User: The target is the bacterial ribonuclease VapC.

Target sequence: MRWAILDTNVYIGHWERRLYEATLTAVRQAFVVRHSAVVLSELRRGARTREARRLVEALAQRAATPWEPNAEDWWQAGRLIRTIGDASGWDTSKRRDFQNDALIALTARRHGATVVTANSRDFGLLARELDIAVLPV

Starting binder sequence: SKEDLVRAVKNGNREKAVEATKEIIKDNPGKTYDELIKDILNFVKKEPDRDIREATIEIALEAIAKYKQ

The two are predicted to dock like this:
């Protein structure tokens, strides 16, 4: 049985627009879904309505032991952002905004998990640098 | 066909299962990732073997992710 983590945009798209329902059903049947502490933090930061906060809190309760970046993941995130950003011509703002994606990818790699994401561009760039599986939605 | 996909999984032939999924994508060019997965989920409900259902779903997820634009 293989691990998967869902990126922030998958939760938001599903909750707000009812997207990805069949794909999420399929992922839960074919994978064991684990949770990223980075994703949970992003969901909490963006939850501005009572309903959004309720959904994020319920998810956090189900995510008993979320996976978190370790010190090596943080260290390698700096290298990835520099490498990819230099090749892509990114300014400081984009490099800063990419950090959470890098941390999610590095944590997934360390656990051997597939990343399920609606941001296939950014995770495609990460997959070229890291040996990770990405499942775009 | 979805029948070809499940048959390939039953025979342990991952390459044929991927090819069958590519044909499903080609035959349904207006369907999204989610719509294609929904069709496959509905079809595999008929399969009594849980291991075959899960393997079919896994292969479909991977092949659709790789070959559907």
């Amino acid at each position: 049985m293989r691990w998967a983590i869902l990126d922030t945009n998958v939760y938001i798209g599903h909750w707000e627009r009812r997207l990805y329902e069949a794909t999420l059903t399929a992922v839960r049947q074919a994978f064991v879904v684990r949770h990223s502490a980075v994703v949970l933090s992003e969901l909490r930061r963006g939850a501005r309505t009572r309903e959004a906060r309720r959904l994020v809190e319920a998810l956090a309760q189900r995510a008993a032991t979320p996976w978190e970046p370790n010190a090596e993941d943080w260290w390698q995130a700096g290298r990835l952002i520099r490498t990819i950003g230099d090749a892509s011509g990114w300014d400081t703002s984009k490099r800063r905004d990419f950090q959470n994606d890098a941390l999610i990818a590095l944590t997934a790699r360390r656990h051997g998990a597939t990343v399920v994401t609606a941001n296939s561009r950014d995770f495609g760039l990460l997959a070229r640098e890291l040996d990770i599986a990405v499942l775009p939605v | 066909s979805k029948e070809d996909l499940v048959r390939a999984v039953k025979n342990g032939n991952r390459e044929k299962a991927v090819e069958a999924t590519k044909e499903i994508i080609k035959d349904n060019p207006g369907k999204t990732y989610d719509e294609l997965i929904k069709d496959i989920l509905n079809f595999v409900k008929k399969e009594p073997d849980r291991d075959i259902r899960e393997a079919t779903i896994e292969i479909a997820l991977e092949a659709i992710a790789k070959y559907k634009q």

Expert: All structures and binding effects discussed here are computed predictions, not experimental findings.

User: Characterise the predicted binding outcome of the binder change E54I.

Expert: Binding is predicted to improve. Glu54, in the binder's helix 4, only grazes target Gln29 and Ala30, whereas isoleucine rests against target Met1. A nonpolar side chain probably makes better use of this spot than a loosely engaged carboxylate. This candidate becomes the parent, the best design so far, on which further changes are made.

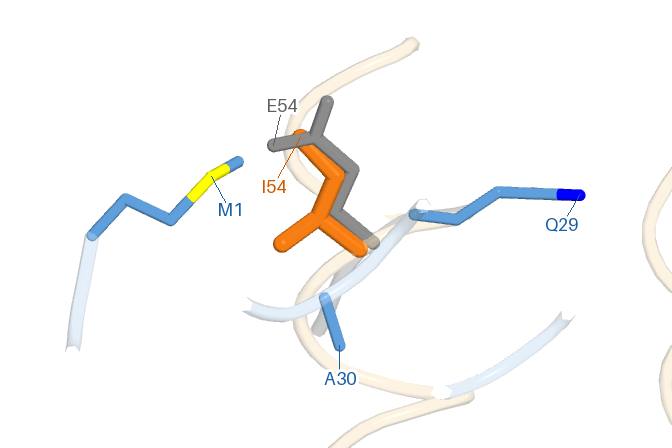
E54I is shown with the old side chain in gray, the new one in orange, and target Met1, Gln29 and Ala30 in blue. These views use one predicted model apiece and draw its polar contacts as dashes; the text goes by what most predictions agree on, which may be fewer bonds.

User: True or false: compared with the parent, D34R changes predicted binding very little.

Expert: False; predicted binding deteriorates sharply. In the binder's helix 3, Asp34 lies against target Tyr20 and Ala22 and hydrogen-bonds to Thr23 and to the backbone of Ala22 and Thr23. With arginine, the binder has no reliable placement. A long, positive side chain presumably cannot replace a short hydrogen-bond acceptor, and Asp34 stays.

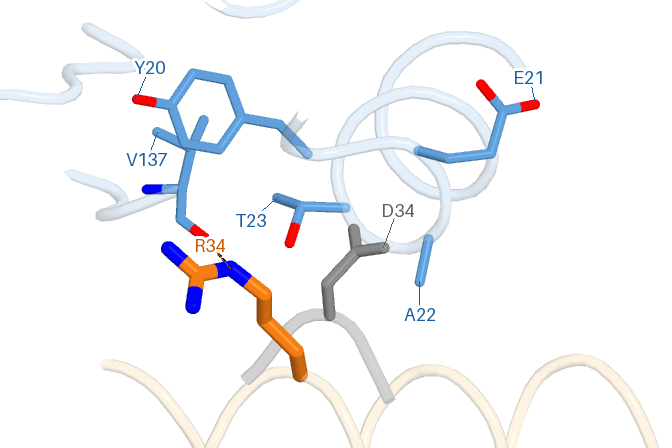
D34R is shown beside target Tyr20, Glu21, Ala22, Thr23 and Val137.

User: What's the binding verdict on L61F?

Expert: Unfavorable: much weaker predicted binding. Leu61, in binder helix 4, fits into a hydrophobic patch formed by target Ala26, Val27, Phe31 and Leu135. Phenylalanine is also hydrophobic, yet leaves the docking uncertain. Its rigid ring may be the wrong shape for the space.

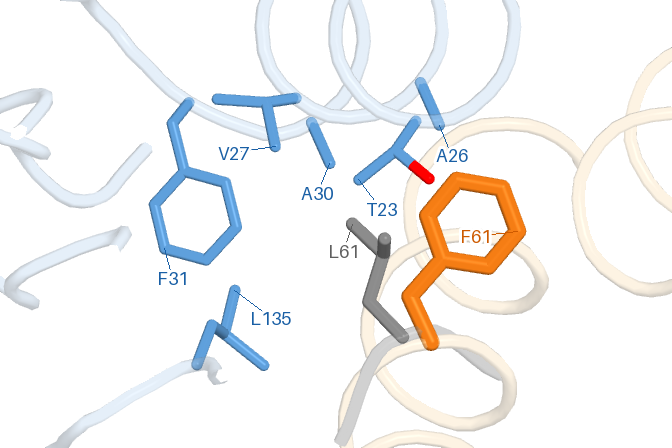
L61F is overlaid on the parent's pose, among target Ala26, Val27, Phe31 and Leu135.

User: Characterise the binding outcome of D34S+L41A+I57L.

Expert: Modelled binding is severely impaired, and no dependable complex emerges. In the parent, Asp34 supplies hydrogen bonds, Leu41 in helix 3 covers target Ala22, Thr25 and Ala26, and Ile57 in helix 4 meets target Ala26, Gln29 and Ala30. Shortening the first two and rebranching the third could each hurt, but their effects cannot be separated.

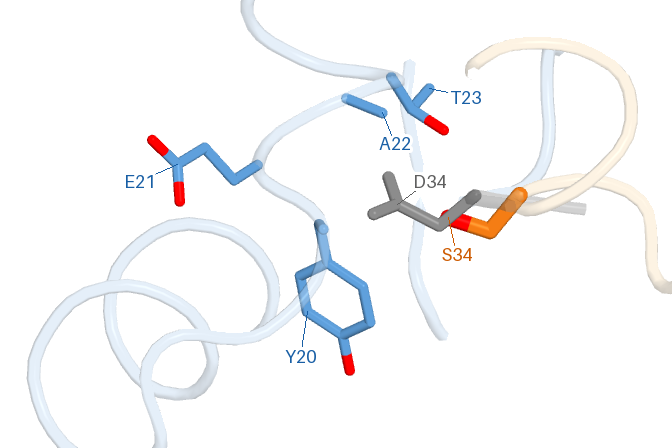
D34S is shown with target Tyr20, Glu21, Ala22 and Thr23.

User: True or false: D34T+I37L+E58K makes little difference to binding.

Expert: False; computed binding falls steeply, with no trustworthy bound arrangement. Besides replacing Asp34, this candidate alters binder Ile37, which touches target Ala22, and Glu58 in helix 4, which forms a salt bridge with target Arg2. Lysine could turn that attraction into repulsion, though any of these changes may contribute.

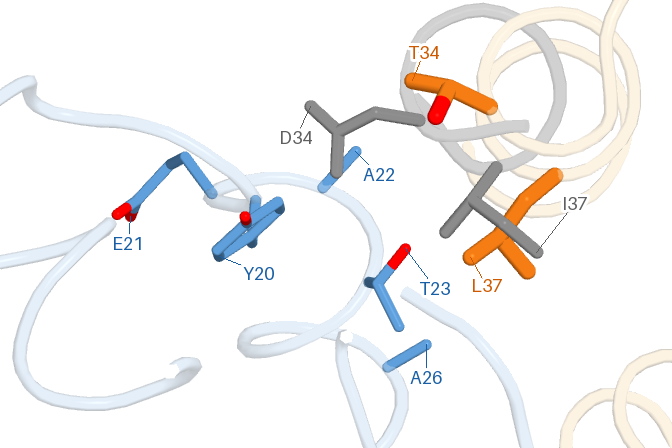
D34T and I37L appear near target Tyr20, Ala22, Thr23 and Ala26.

User: What's the verdict on I37L alone?

Expert: Unfavorable: binding is expected to be far weaker. Leucine at this helix 3 position keeps the contact with target Ala22 and adds Thr23, while neighbouring binder Lys38 loses its contact with Ala22. That trade hardly explains so large a drop. Isoleucine's branching close to the backbone may matter for the local fit.

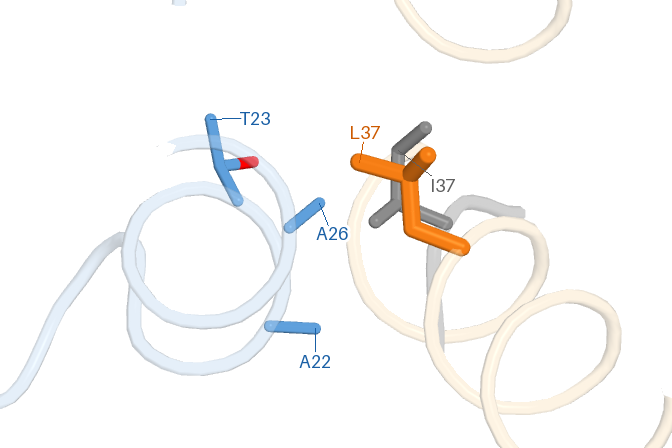
I37L is shown against target Ala22, Thr23 and Ala26.

User: Characterise the binding outcome of Y33L+D34H+E62M.

Expert: Predicted binding is impaired. In binder helix 3, Tyr33 leans on target Thr23, which leucine scarcely reaches, although binder Ile37 gains contact there. His34 still sits against target Tyr20 and Ala22 but lacks aspartate's hydrogen bonds. In helix 4, Glu62's salt bridge to target Arg2 gives way to a methionine that brushes target Leu135. The missing hydrogen bonds are a plausible cause, but are not isolated here.

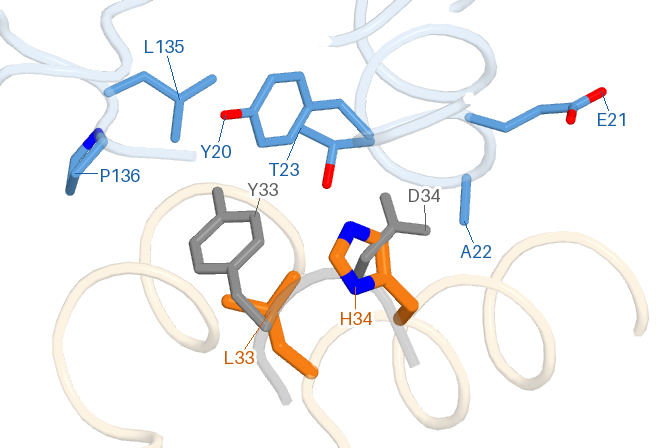
D34H and Y33L are shown with target Tyr20, Ala22, Thr23, Leu135 and Pro136.

User: True or false: D34N leaves binding close to the parent's.

Expert: False; modelled binding deteriorates greatly. Asparagine preserves the packing with target Tyr20 and Ala22 and the hydrogen bonds to Thr23, but loses the bond to the Ala22 backbone. The two side chains are nearly the same size, which suggests that the site favors the carboxylate itself, with its negative charge and both oxygens able to accept hydrogen bonds.

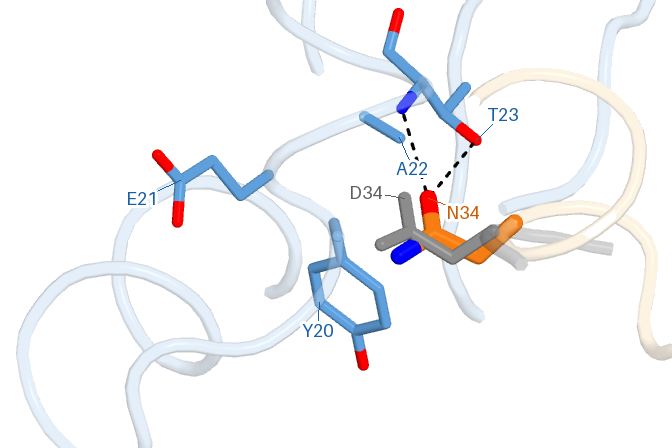
D34N appears beside target Tyr20, Glu21, Ala22 and Thr23.

User: What's the binding verdict on L61M?

Expert: Unfavorable: far weaker computed binding. Methionine reaches the same target residues as leucine, namely Ala26, Val27, Phe31 and Leu135, while binder Ile57 loses touch with target Ala30. The contacts explain little of the decline. Together with L61F, it suggests that leucine's shape matters as well as its hydrophobicity.

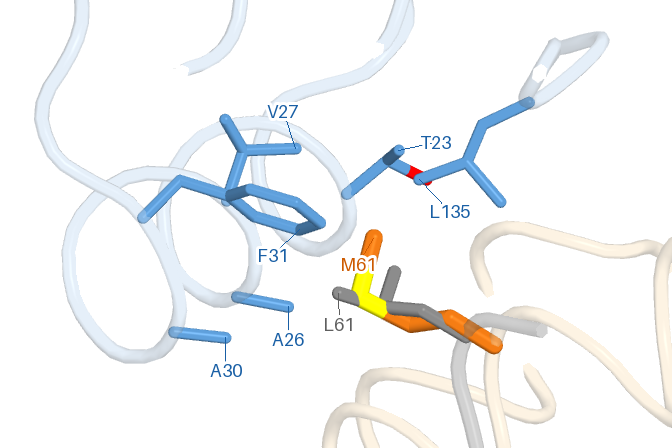
L61M is shown among target Ala26, Val27, Ala30, Phe31 and Leu135.

User: Characterise the binding outcome of E62M by itself.

Expert: Predicted binding is essentially unchanged. The salt bridge with target Arg2 disappears, methionine settles against target Leu135, and binder Ile54 picks up target Ala30. Either the new packing offsets the lost charge pair, or that pair contributes little. With no clear gain, the parent still carries only E54I.

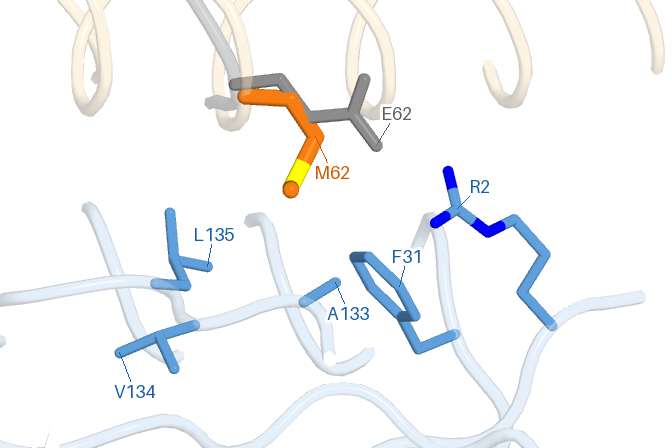
E62M is shown with target Arg2, Phe31, Ala133, Val134 and Leu135.

User: True or false: L41V has very little effect on binding.

Expert: False; binding is predicted to worsen drastically, and the binder's position becomes uncertain. Leu41 spans Ala22, Thr25 and Ala26 on a target helix. Valine is shorter and less favorable in helices, so it may fail to fill that space or unsettle the binder's own helix.

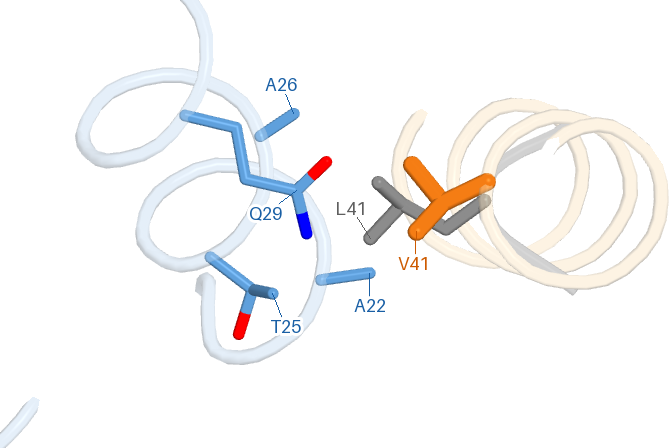
L41V appears opposite target Ala22, Thr25, Ala26 and Gln29.

User: What's the verdict on A65L?

Expert: Unfavorable: much weaker modelled binding. Ala65, near the end of binder helix 4, sits against target Pro136, and the leucine candidate finds no convincing way to dock. The likely reading is that a methyl group fits this close approach while a larger side chain crowds it.

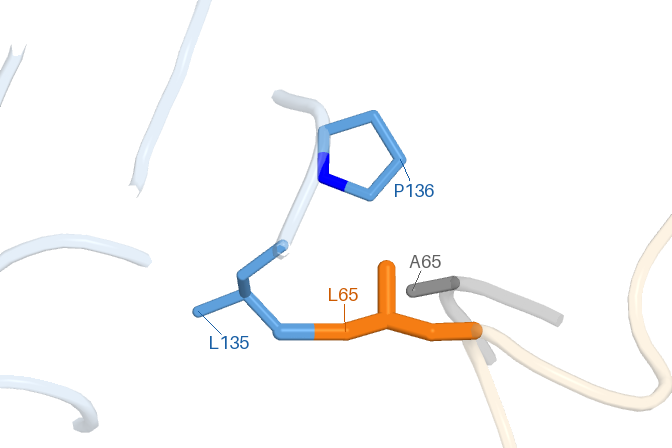
A65L is shown next to target Leu135 and Pro136.

User: Characterise the binding outcome of D34A.

Expert: Computed binding is heavily impaired. Alanine's side chain cannot hydrogen-bond, and it only skims target Ala22 and Thr23, with the Tyr20 contact gone. Binder Tyr33 gains contact with target Pro136, evidently too little to compensate. Since alanine is unlikely to crowd anything, the loss points to the value of aspartate's own interactions.

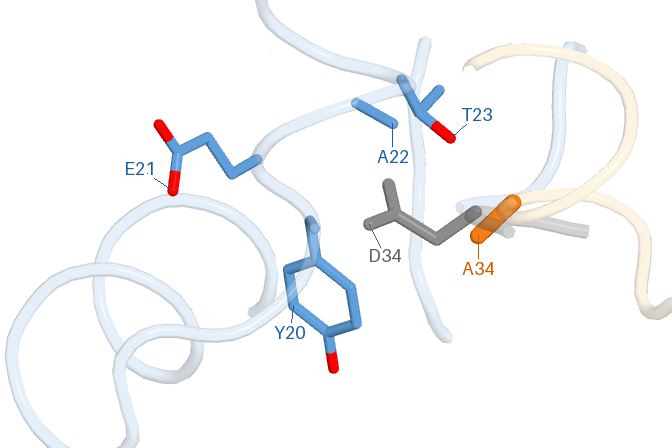
D34A is shown near target Tyr20, Glu21, Ala22 and Thr23.

User: True or false: relative to the parent, E62F changes binding very little.

Expert: False; predicted binding improves greatly. Phenylalanine gives up the salt bridge to target Arg2 and nestles against target Phe31, Ala133 and Leu135, while binder Ile54 gains target Ala30. E62M also brings the Leu135 and Ala30 contacts without a benefit, so the ring's broader coverage of this nonpolar patch probably makes the difference. The new parent carries E54I+E62F.

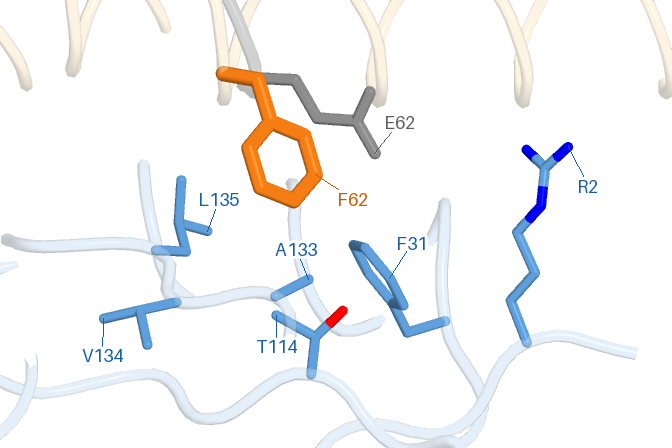
E62F is shown with target Arg2, Phe31, Thr114, Ala133 and Leu135.

User: What's the binding verdict on D34K+K38I+I57L?

Expert: Unfavorable: far weaker expected binding, with no well-defined complex. The changes put a positive charge in place of binder Asp34, replace Lys38 where helix 3 meets target Ala22, and reshape Ile57 opposite target Ala26, Gln29 and Ala30. Losing aspartate could be enough, so this says little about the other two.

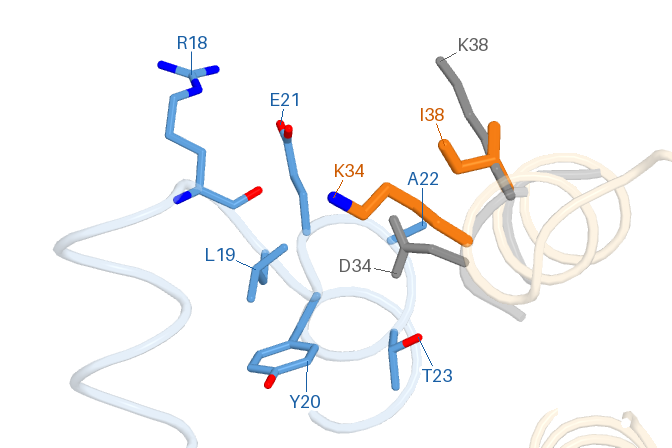
D34K and K38I are overlaid on the parent's pose, beside the target stretch from Arg18 to Thr23.

User: Characterise the binding outcome of D34N+E58R+F62L.

Expert: Modelled binding is badly impaired. Binder Asn34 retains only hydrogen bonding to target Thr23. Arg58 touches target Arg2 and Phe31 and bonds to the Ala30 backbone, but replaces a salt bridge with adjacent positive charges. Leu62 hardly reaches target Ala133 and Leu135. Elsewhere, binder Tyr33, Leu61 and Ala65 gain target Pro136, Phe31 and Leu135 respectively, while Ile37 loses target Ala22. The scattered gains apparently cannot offset the losses.

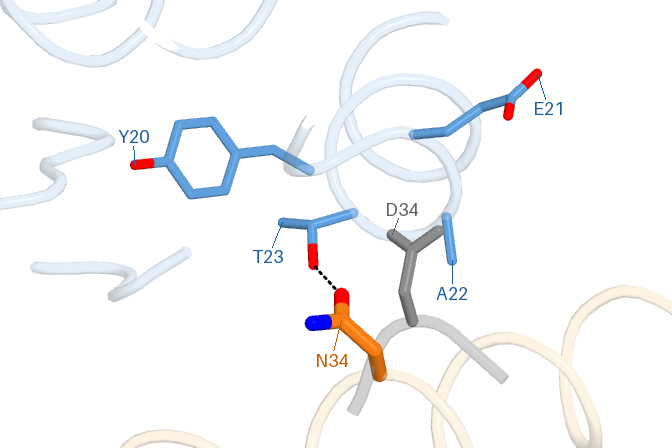
D34N is drawn with target Tyr20, Glu21, Ala22 and Thr23.

User: True or false: D34M+L41W+E58Q leaves binding much as it is.

Expert: False; computed binding deteriorates severely, and the binder cannot be placed with confidence. Methionine lacks Asp34's carboxylate, tryptophan is much bulkier than Leu41, and neutral glutamine cannot keep Glu58's salt bridge to target Arg2. Each is a possible cause.

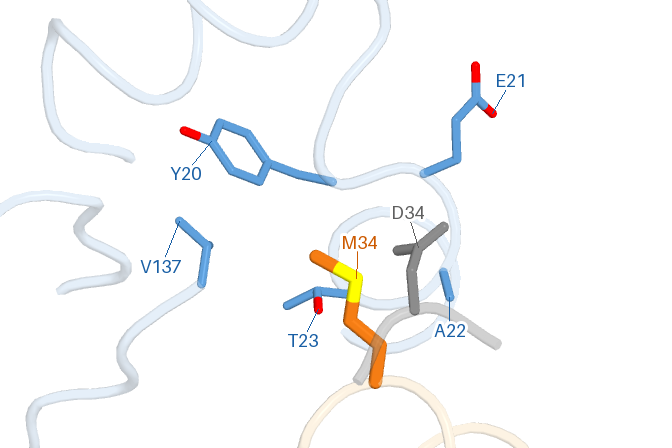
D34M appears with target Tyr20, Glu21, Ala22, Thr23 and Val137.

User: What's the verdict on L41Y?

Expert: Unfavorable: much weaker predicted binding. Tyrosine keeps target Thr25 and reaches Gln29, but gives up Ala22 and Ala26, and binder Ile37 also loses Ala22. The ring seems unable to sit over those small residues as leucine does. With valine also faring poorly, this position appears to need a close match in size and shape.

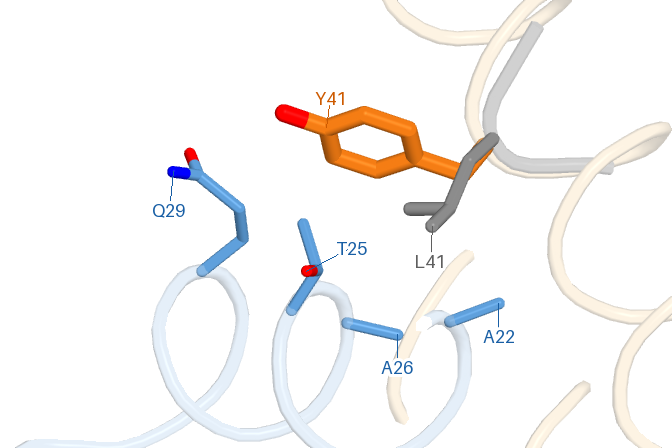
L41Y is shown facing target Ala22, Thr25, Ala26 and Gln29.

User: Characterise the binding outcome of Y33Q+I40V+N42D.

Expert: Binding is predicted to improve. All three changes lie in binder helix 3. Where the parent's Tyr33 only brushes target Val137, glutamine rests against it and hydrogen-bonds to the backbone of target Pro136. Binder Phe62 also gains target Thr114. Positions 40 and 42 make no lasting target contact before or after. Gln33 is the most direct explanation, but it is not tested alone, and the others could act through the binder's fold. All three are carried forward.

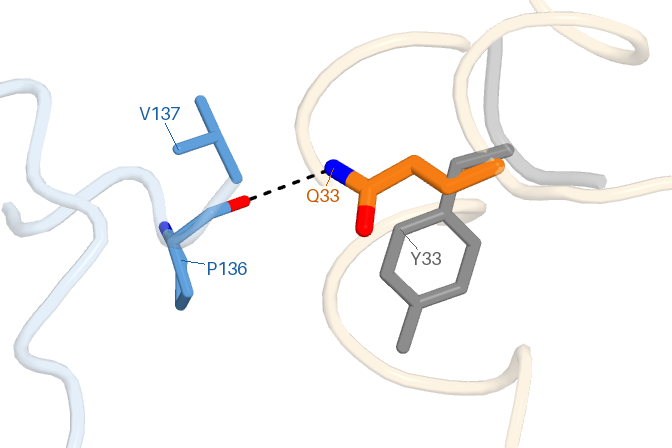
Y33Q is shown beside target Pro136 and Val137.

User: Which design is best overall?

Expert: That latest candidate, which carries Y33Q+I40V+N42D+E54I+E62F. It is predicted to bind far better than the starting design, and its interface is modelled with confidence.

Final sequence: SKEDLVRAVKNGNREKAVEATKEIIKDNPGKTQDELIKDVLDFVKKEPDRDIRIATIEIALFAIAKYKQ

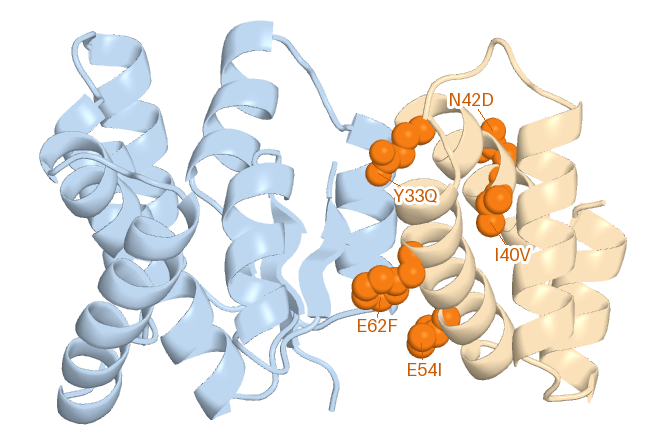
The whole final complex shows the target in pale blue and the binder in pale orange, with side chains that differ from the start as orange spheres.

User: What does this target want from a binder?

Expert: The predictions favor a polar anchor beside closely fitted nonpolar packing. On binder helix 3, the anchor is Asp34, hydrogen-bonded to target Ala22 and Thr23, with Ile37, Lys38 and Leu41 gathered around Ala22. Gln33 adds a bond to the target's Pro136 backbone, though its benefit is seen only alongside Val40 and Asp42.

On binder helix 4, they favor Ile54 and Ile57 near target Ala30, Leu61 against target Ala26, Val27 and Leu135, and a small Ala65 by target Pro136. The largest single gain comes from an aromatic Phe62 over target Phe31, Ala133 and Leu135. Binder Glu58 keeps its salt bridge to target Arg2, although its importance is never tested alone.

The predictions argue against replacing Asp34, even with asparagine, enlarging Ala65, or resizing Leu41. They also disfavor seemingly mild changes such as I37L and L61M, since these positions appear to need a particular shape as well as a nonpolar side chain.